The starting design is a nanobody that sits against a DUF2141 domain-containing protein from Bacteroidota, using all three CDRs and part of its framework. All structures and outcomes here are computed predictions, not experimental measurements.

Target sequence: MKNKLIYLLASPLILLCSELSAQSSLTVNLNNLKTDTGFVEIGLFNKAKGFLKENHHFRKKRVKVTKKKMSYTFTDIPNGDYAIAVYHDENANGITDKNFWGIPQERYGFSNNFRPKLSAPTFEQVKFFIKGDEDIYISLI

Starting nanobody: QLQLVESGGGLVQAGGSMRLSCAASRNIGIYLMGWHRQAPGKQRELVAKIFLWSTRYADSVKGRFTISRDNTKNTVYLQMNSLKVEDTAVYYCAAENPRTGEEYWGQGTQVTVSS

Modelled complex:
């Protein structure tokens, strides 16, 4: 009778840990980059609070551009809701490169290919759900 | 049309701090926002910029100035710490539509750092 109590306590914990450790790969496929130079910054967010704010990314990656189409894969992504924002930093630079603005028009994109008009999107407008390995496609605008 | 209004400028002692504000007439979340300054007898220079979560700073202010924004208030801030006499300038808020390149400028606010 003492061994049955040990079984019951161990089973729920093992099952919960197993489900919590299930993770996936997320491949972000980008097209319509303006040039084949510079870097793309990919922001992966998992919360509405702090969406599109500095230091509120779940993951962030800066990827060197070599072609006008590219992909990047995040690994070990827990199941859940996510949003992606990307922009193409064509000059890979700080402020010292330009007079006034002197900044080329930067292309950018959001998950679900959301096209904002006046305001930045909300997390709810661009969120998608991950369960298992996933490919998403974003055309920069 | 987007309108920008700066505030918060004035006189401050060297080593002091000051925060500039730039109120926008509508949502600025997708705009490239920035602060420029023009010292007497010098050309206007970009000080800091912000786009989405990305910030960049001129080398002369890096580590001392912080650009930020509050989209619920349509406001951009420039927190200026460890101010130097060389930071004396008129500071302008500016916005650029990243799709069209159209630029919008505020009227400027004077910042004077005394020794």
């Amino acid at each position: 009778m003492k061994n049955k109590l040990i079984y019951l306590l161990a089973s729920p914990l093992i099952l919960l840990c197993s489900e919590l450790s299930a993770q996936s790969s997320l491949t972000v496929n980008l097209n319509n980059l303006k040039t084949d130079t510079g870097f793309v910054e990919i922001g992966l967010f998992n919360k509405a609070k702090g969406f599109l704010k500095e230091n509120h990314h779940f993951r962030k990656k800066r990827v060197k551009v070599t072609k006008k189409k590219m992909s990047y894969t995040f690994t070990d992504i827990p199941n859940g809701d996510y949003a992606i924002a990307v922009y193409h930093d064509e000059n890979a630079n700080g402020i010292t490169d330009k007079n006034f603005w002197g900044i080329p028009q930067e292309r950018y994109g959001f998950s679900n290919n959301f096209r904002p008009k006046l305001s930045a999107p909300t997390f709810e407008q661009v969120k998608f759900f991950i369960k298992g390995d996933e490919d998403i496609y974003i055309s920069l605008i | 049309q987007l309108q920008l209004v700066e505030s918060g400028g004035g006189l401050v002692q060297a080593g002091g701090s000051m925060r500039l504000s730039c109120a926008a007439s509508r949502n600025i979340g997708i705009y490239l926002m920035g602060w420029h300054r023009q010292a007497p007898g010098k050309q206007r220079e970009l000080v800091a910029k912000i786009f989405l979560w990305s910030t960049r700073y001129a080398d002369s202010v890096k580590g001392r100035f912080t650009i930020s924004r509050d989209n619920t208030k349509n406001t951009v801030y420039l927190q200026m710490n460890s101010l130097k006499v060389e930071d004396t300038a008129v500071y302008y808020c500016a916005a650029e539509n990243p799709r069209t390149g159209e630029e919008y400028w505020g009227q400027g606010t004077q910042v004077t750092v005394s020794s």

Numbering runs sequentially along each chain and follows no antibody scheme. In CDR2, binder W53 lies on the target's strands around E41, G43 and A85, while binder F51 meets target Y87 and Y108. CDR1 reaches the target loop carrying P116, S119 and A120. CDR3 and nearby framework residues gather around target F100 and W101. Each trial is compared with the working design, meaning the best variant so far.

## Trial 1: P98→H

Binder P98, in CDR3, only grazes target Q105, E106 and Y108. The predicted verdict on P98→H is a loss, so proline stays. The variant has no reliable pose to inspect, but proline restricts the backbone and may help hold the loop in shape.

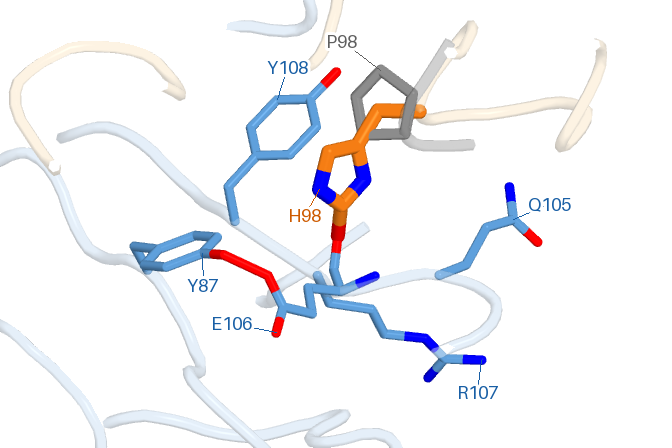
P98→H near target Q105, E106 and Y108, with the old side chain gray, the new one orange and target residues blue. Dashes in these pictures mark polar contacts in a single prediction; the discussion ignores those that don't recur across predictions.

## Trial 2: Y57→F

Binder Y57, in CDR2, brushes target I95, and this swap removes its hydroxyl. Y57→F is likely a wash, and the working design keeps tyrosine. The phenylalanine cannot be placed with confidence, though the result suggests that the hydroxyl contributes little.

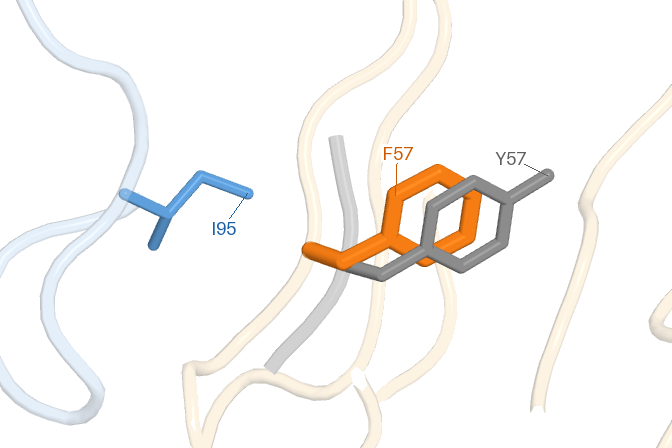
Y57→F beside target I95.

## Trial 3: W53→T

Binder W53 hydrogen-bonds to target E41 and H57 and also lies against G43, L52, K53 and the strand from A85 to Y87. The W53→T variant is predicted to bind the target worse and is set aside. Its pose is uncertain, but a small, polar threonine probably cannot cover the surface that the indole ring spans.

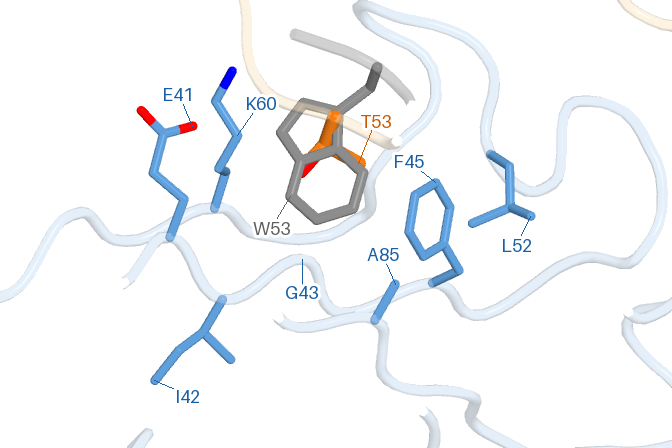
W53→T among target E41, G43, F45, L52, K60 and A85.

## Trial 4: G29→L

Binder G29, in CDR1, makes only glancing contact with target A120. With G29→L, the nanobody is expected to grip the target less well, so glycine remains. No dependable geometry emerges. Leucine may crowd the target loop, or CDR1 may need the backbone freedom that glycine allows.

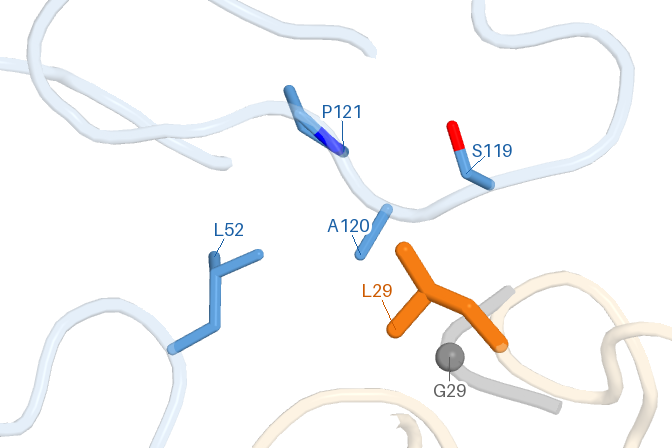
G29→L near target S119, A120 and P121.

## Trial 5: R99→S

Binder R99, in CDR3, makes a backbone hydrogen bond with target Q105. For R99→S, the computed verdict is neutral, and the swap is not kept. Serine preserves that bond and adds one to target Y108, while binder I30 picks up target S119. An extra hydrogen bond need not help, perhaps because both partners give up water to form it.

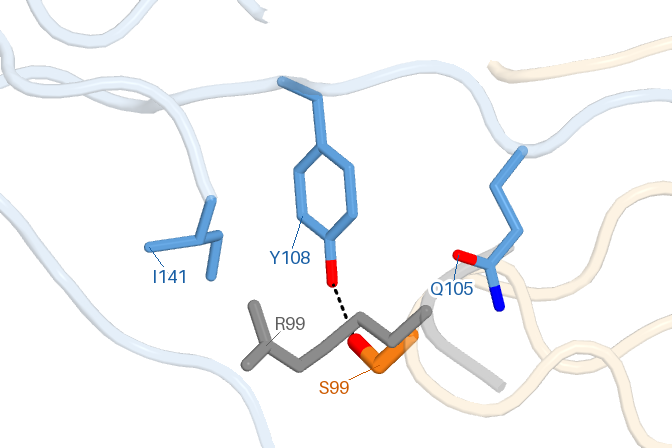
R99→S with target Q105, Y108 and I141.

## Trial 6: F51→Y

Binder F51, in CDR2, rests against target Y87 and Y108. F51→Y, which adds a hydroxyl to the ring tip, is likely a setback and is dropped. Without a trustworthy pose the cause is conjecture, but the hydroxyl may lack room or a hydrogen-bonding partner.

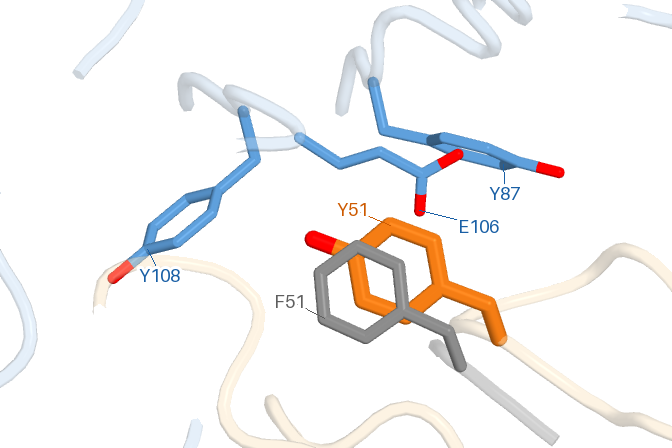
F51→Y beside target Y87, E106 and Y108.

## Trial 7: F51→L

Here leucine replaces the same binder ring that meets target Y87 and Y108. The prediction for the F51→L variant is weaker binding, so F51 stays. The new contacts are unresolved. Taken with the tyrosine result, this suggests that the site prefers a plain aromatic ring, and that hydrophobicity alone is not enough.

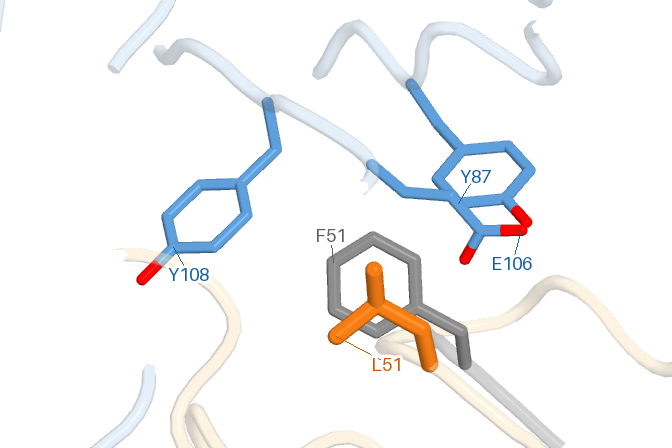
F51→L beside target Y87, E106 and Y108.

## Trial 8: L52→G

Binder L52, in CDR2, lightly touches the target's own L52, along with Y87 and F110. With L52→G, the modelled grip weakens, and leucine is retained. There is no clear pose, but removing the side chain could leave a gap and make CDR2 floppier.

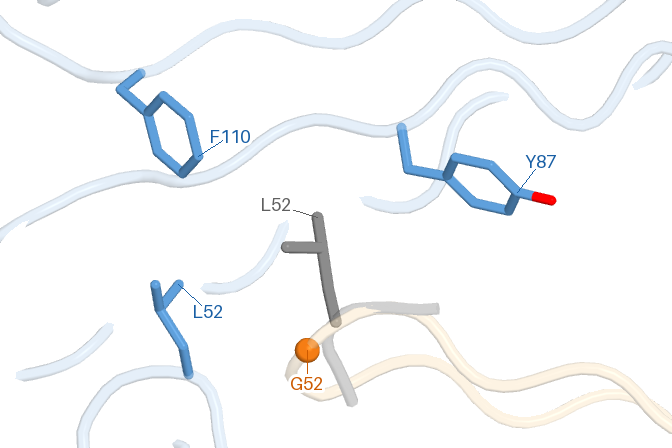
Binder L52→G near target L52, Y87 and F110.

## Trial 9: I30→L

Binder I30, in CDR1, leans on target P116 and A120. The predicted verdict on I30→L is a gain, and the swap enters the working design.

Leucine keeps both contacts and adds target Y108 and S119. Elsewhere, binder K49 forms a salt bridge with target D89, binder L52 settles on target F110, and binder W53 reaches target I42, while binder N27 loses target S119. Moving the side chain's branch one carbon outward may suit this loop better and let CDR2 reseat as well.

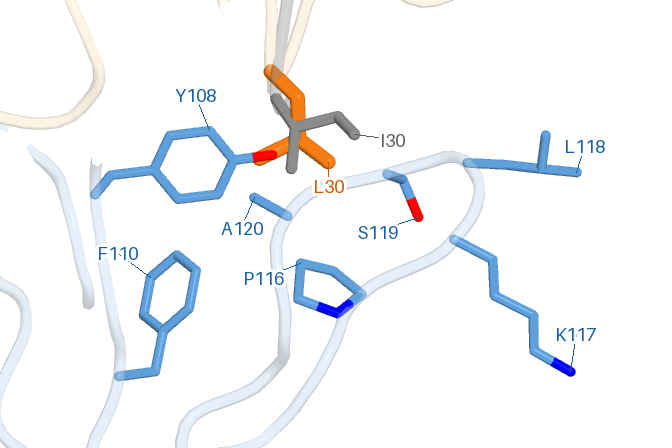
I30→L among target Y108, F110, P116, S119 and A120.

## Trial 10: L52→S

Binder L52 now rests on target F110. L52→S is likely a step backward and is not carried forward. Serine cannot be positioned reliably, but like glycine it presumably offers too little nonpolar surface to cover the target's ring.

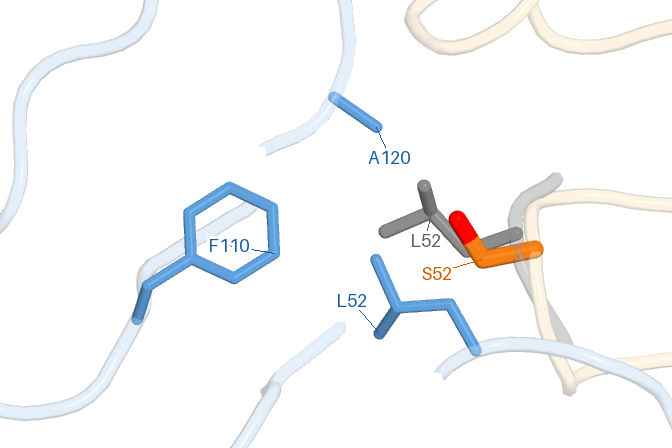
Binder L52→S near target L52, F110 and A120.

## Trial 11: W53→F

In the current working design, binder W53 contacts target E41, I42, G43, F45, L52, K60, A85 and V86, and its backbone hydrogen-bonds to that of target L52. The W53→F variant is predicted to bind far better and becomes the working design.

Phenylalanine keeps the backbone bond and all that packing except with V86. Binder R69, in the framework, also gains a backbone hydrogen bond with target K53. These modest changes do not fully explain so large a gain, though the smaller ring may fit the strands with less strain.

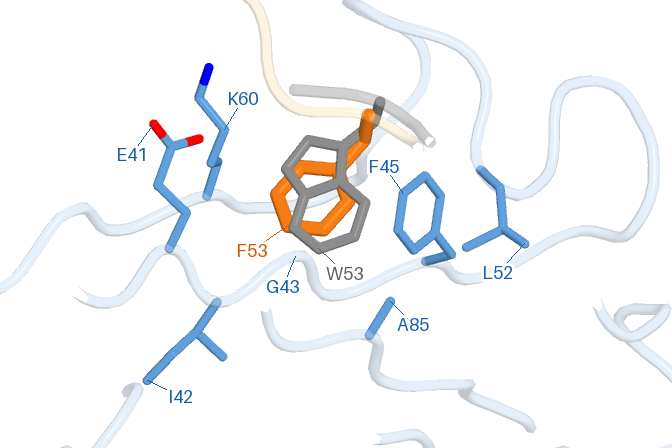
W53→F among target E41, I42, G43, F45, L52, K60 and A85.

## Trial 12: R56→G

Binder R56, in CDR2, lies against target R62, putting two positive charges close together. With R56→G, the nanobody is predicted to hold the target less well, so arginine stays.

Glycine loses the R62 contact and merely skims target I95, while binder H36 gains contact with target F100. The lost packing, or a looser backbone, may cost more than relieving the repulsion saves.

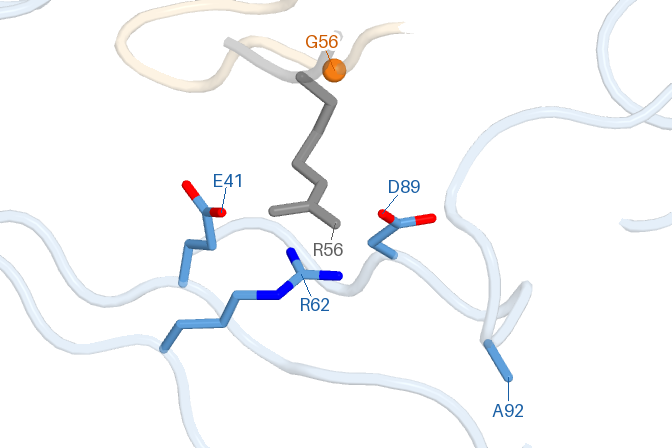
R56→G near target E41, R62, D89 and A92.

## Trial 13: L32→M

Binder L32, in CDR1, now makes only marginal contact with target Y87 and E106. L32→M comes out as a computed gain and joins the working design. Methionine nestles against target Y87 and W101. Its longer, unbranched side chain probably reaches both aromatic rings more easily than leucine can.

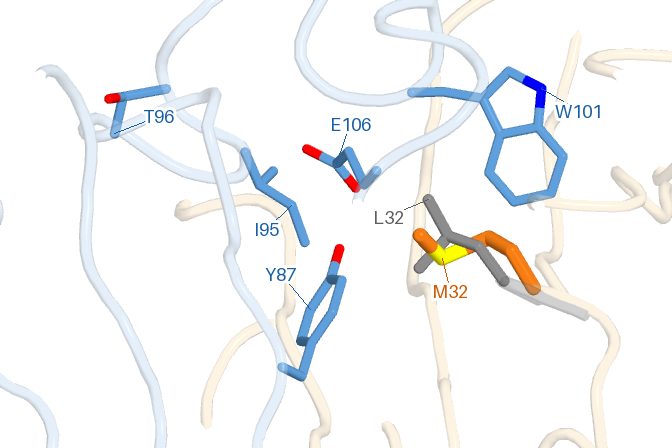
L32→M among target Y87, I95, W101 and E106.

## Trial 14: F53→L

Binder F53 covers target E41, I42, G43, F45, K60 and A85 and shares a backbone hydrogen bond with target L52. F53→L is likely a major setback, and phenylalanine stays.

Leucine makes a backbone hydrogen bond with target K60, but its packing shrinks to G43, F45 and K60. Binder M32 loses target Y87, binder L52 loses target F110, and the salt bridge from binder K49 to target D89 breaks. New contacts from binder N27 to target S119 and binder L30 to target F110 do not compensate. A flat ring here seems to help seat the surrounding interface.

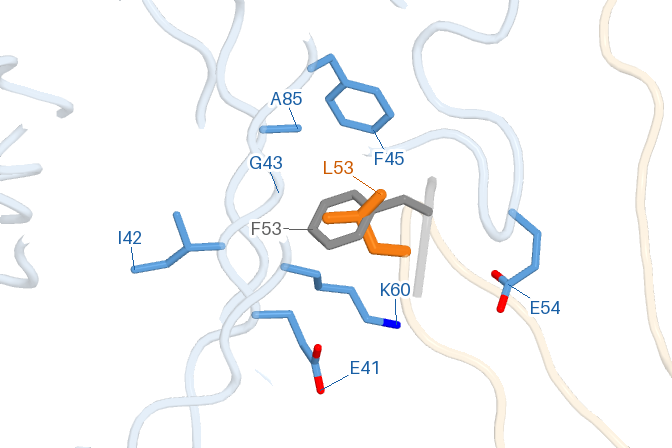
F53→L among target E41, G43, F45, K60 and A85.

## Trial 15: L30→E

Binder L30 sits against target P116, S119 and A120. The L30→E variant is expected to bind far worse and is discarded. No pose is secure enough to interpret, but burying a carboxylate against this largely nonpolar patch would plausibly be costly.

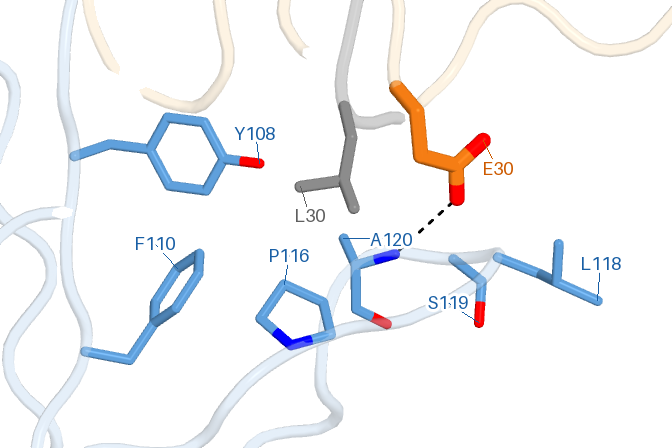
L30→E near target F110, P116, L118, S119 and A120.

## Trial 16: F53→W

This swap restores tryptophan where binder F53 lies on the target's strands around G43, F45 and A85. With F53→W, the predicted grip is far weaker, so the working design keeps F53.

Tryptophan retains the ring's contacts and adds packing with target L52 and V86. However, binder T55 loses target E54, and binder R69 loses its backbone hydrogen bonds with target K53 and E54. The larger ring may win local contact at the expense of the fit along the adjacent target loop.

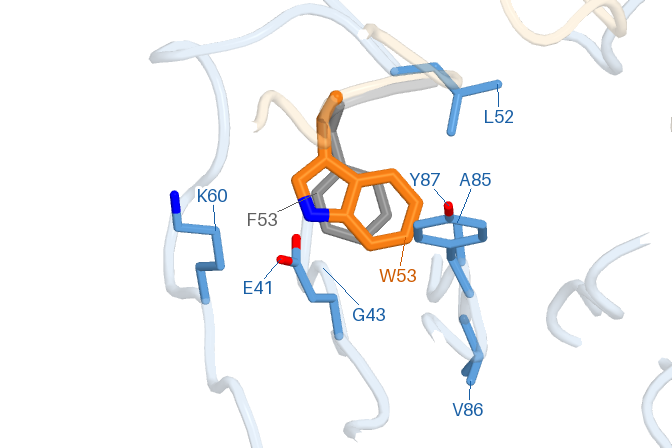
F53→W among target E41, G43, L52, K60, A85 and V86.

## The resulting design

The best variant in the series carries I30→L, L32→M and W53→F. It ranks far above the start, and its interface is predicted with confidence.

Final nanobody: QLQLVESGGGLVQAGGSMRLSCAASRNIGLYMMGWHRQAPGKQRELVAKIFLFSTRYADSVKGRFTISRDNTKNTVYLQMNSLKVEDTAVYYCAAENPRTGEEYWGQGTQVTVSS

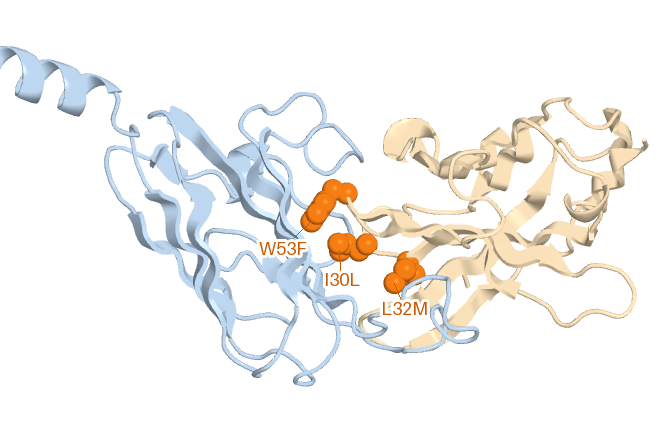
The whole final complex, with the target pale blue, the binder pale orange and side chains that differ from the start as orange spheres.

## What this target wants

The predictions favor an interface centered on CDR2, with phenylalanine at binder position 53 lying on the target's strands. Size and shape both appear to matter, since tryptophan and leucine fare far worse, and threonine falls below tryptophan. Alongside it, they favor a plain phenyl ring at 51 against target Y87 and Y108, and leucine at 52 against target F110.

In CDR1, the preference is for nonpolar side chains of suitable reach: leucine at 30 for the target loop around P116 and A120, and methionine at 32 for target Y87 and W101. The final model also pairs binder K49 with target D89 and surrounds target W101 with framework and CDR3 residues, though no swap tests those partners directly.

The predictions argue against a negative charge at binder 30, tyrosine or leucine at 51, and a small side chain at 52. They also favor keeping G29, R56 and P98 over the replacements tried, so neither sparse contact nor a nearby like charge means that a residue is dispensable. Binder positions 57 and 99 tolerate the swaps tried, with no predicted benefit.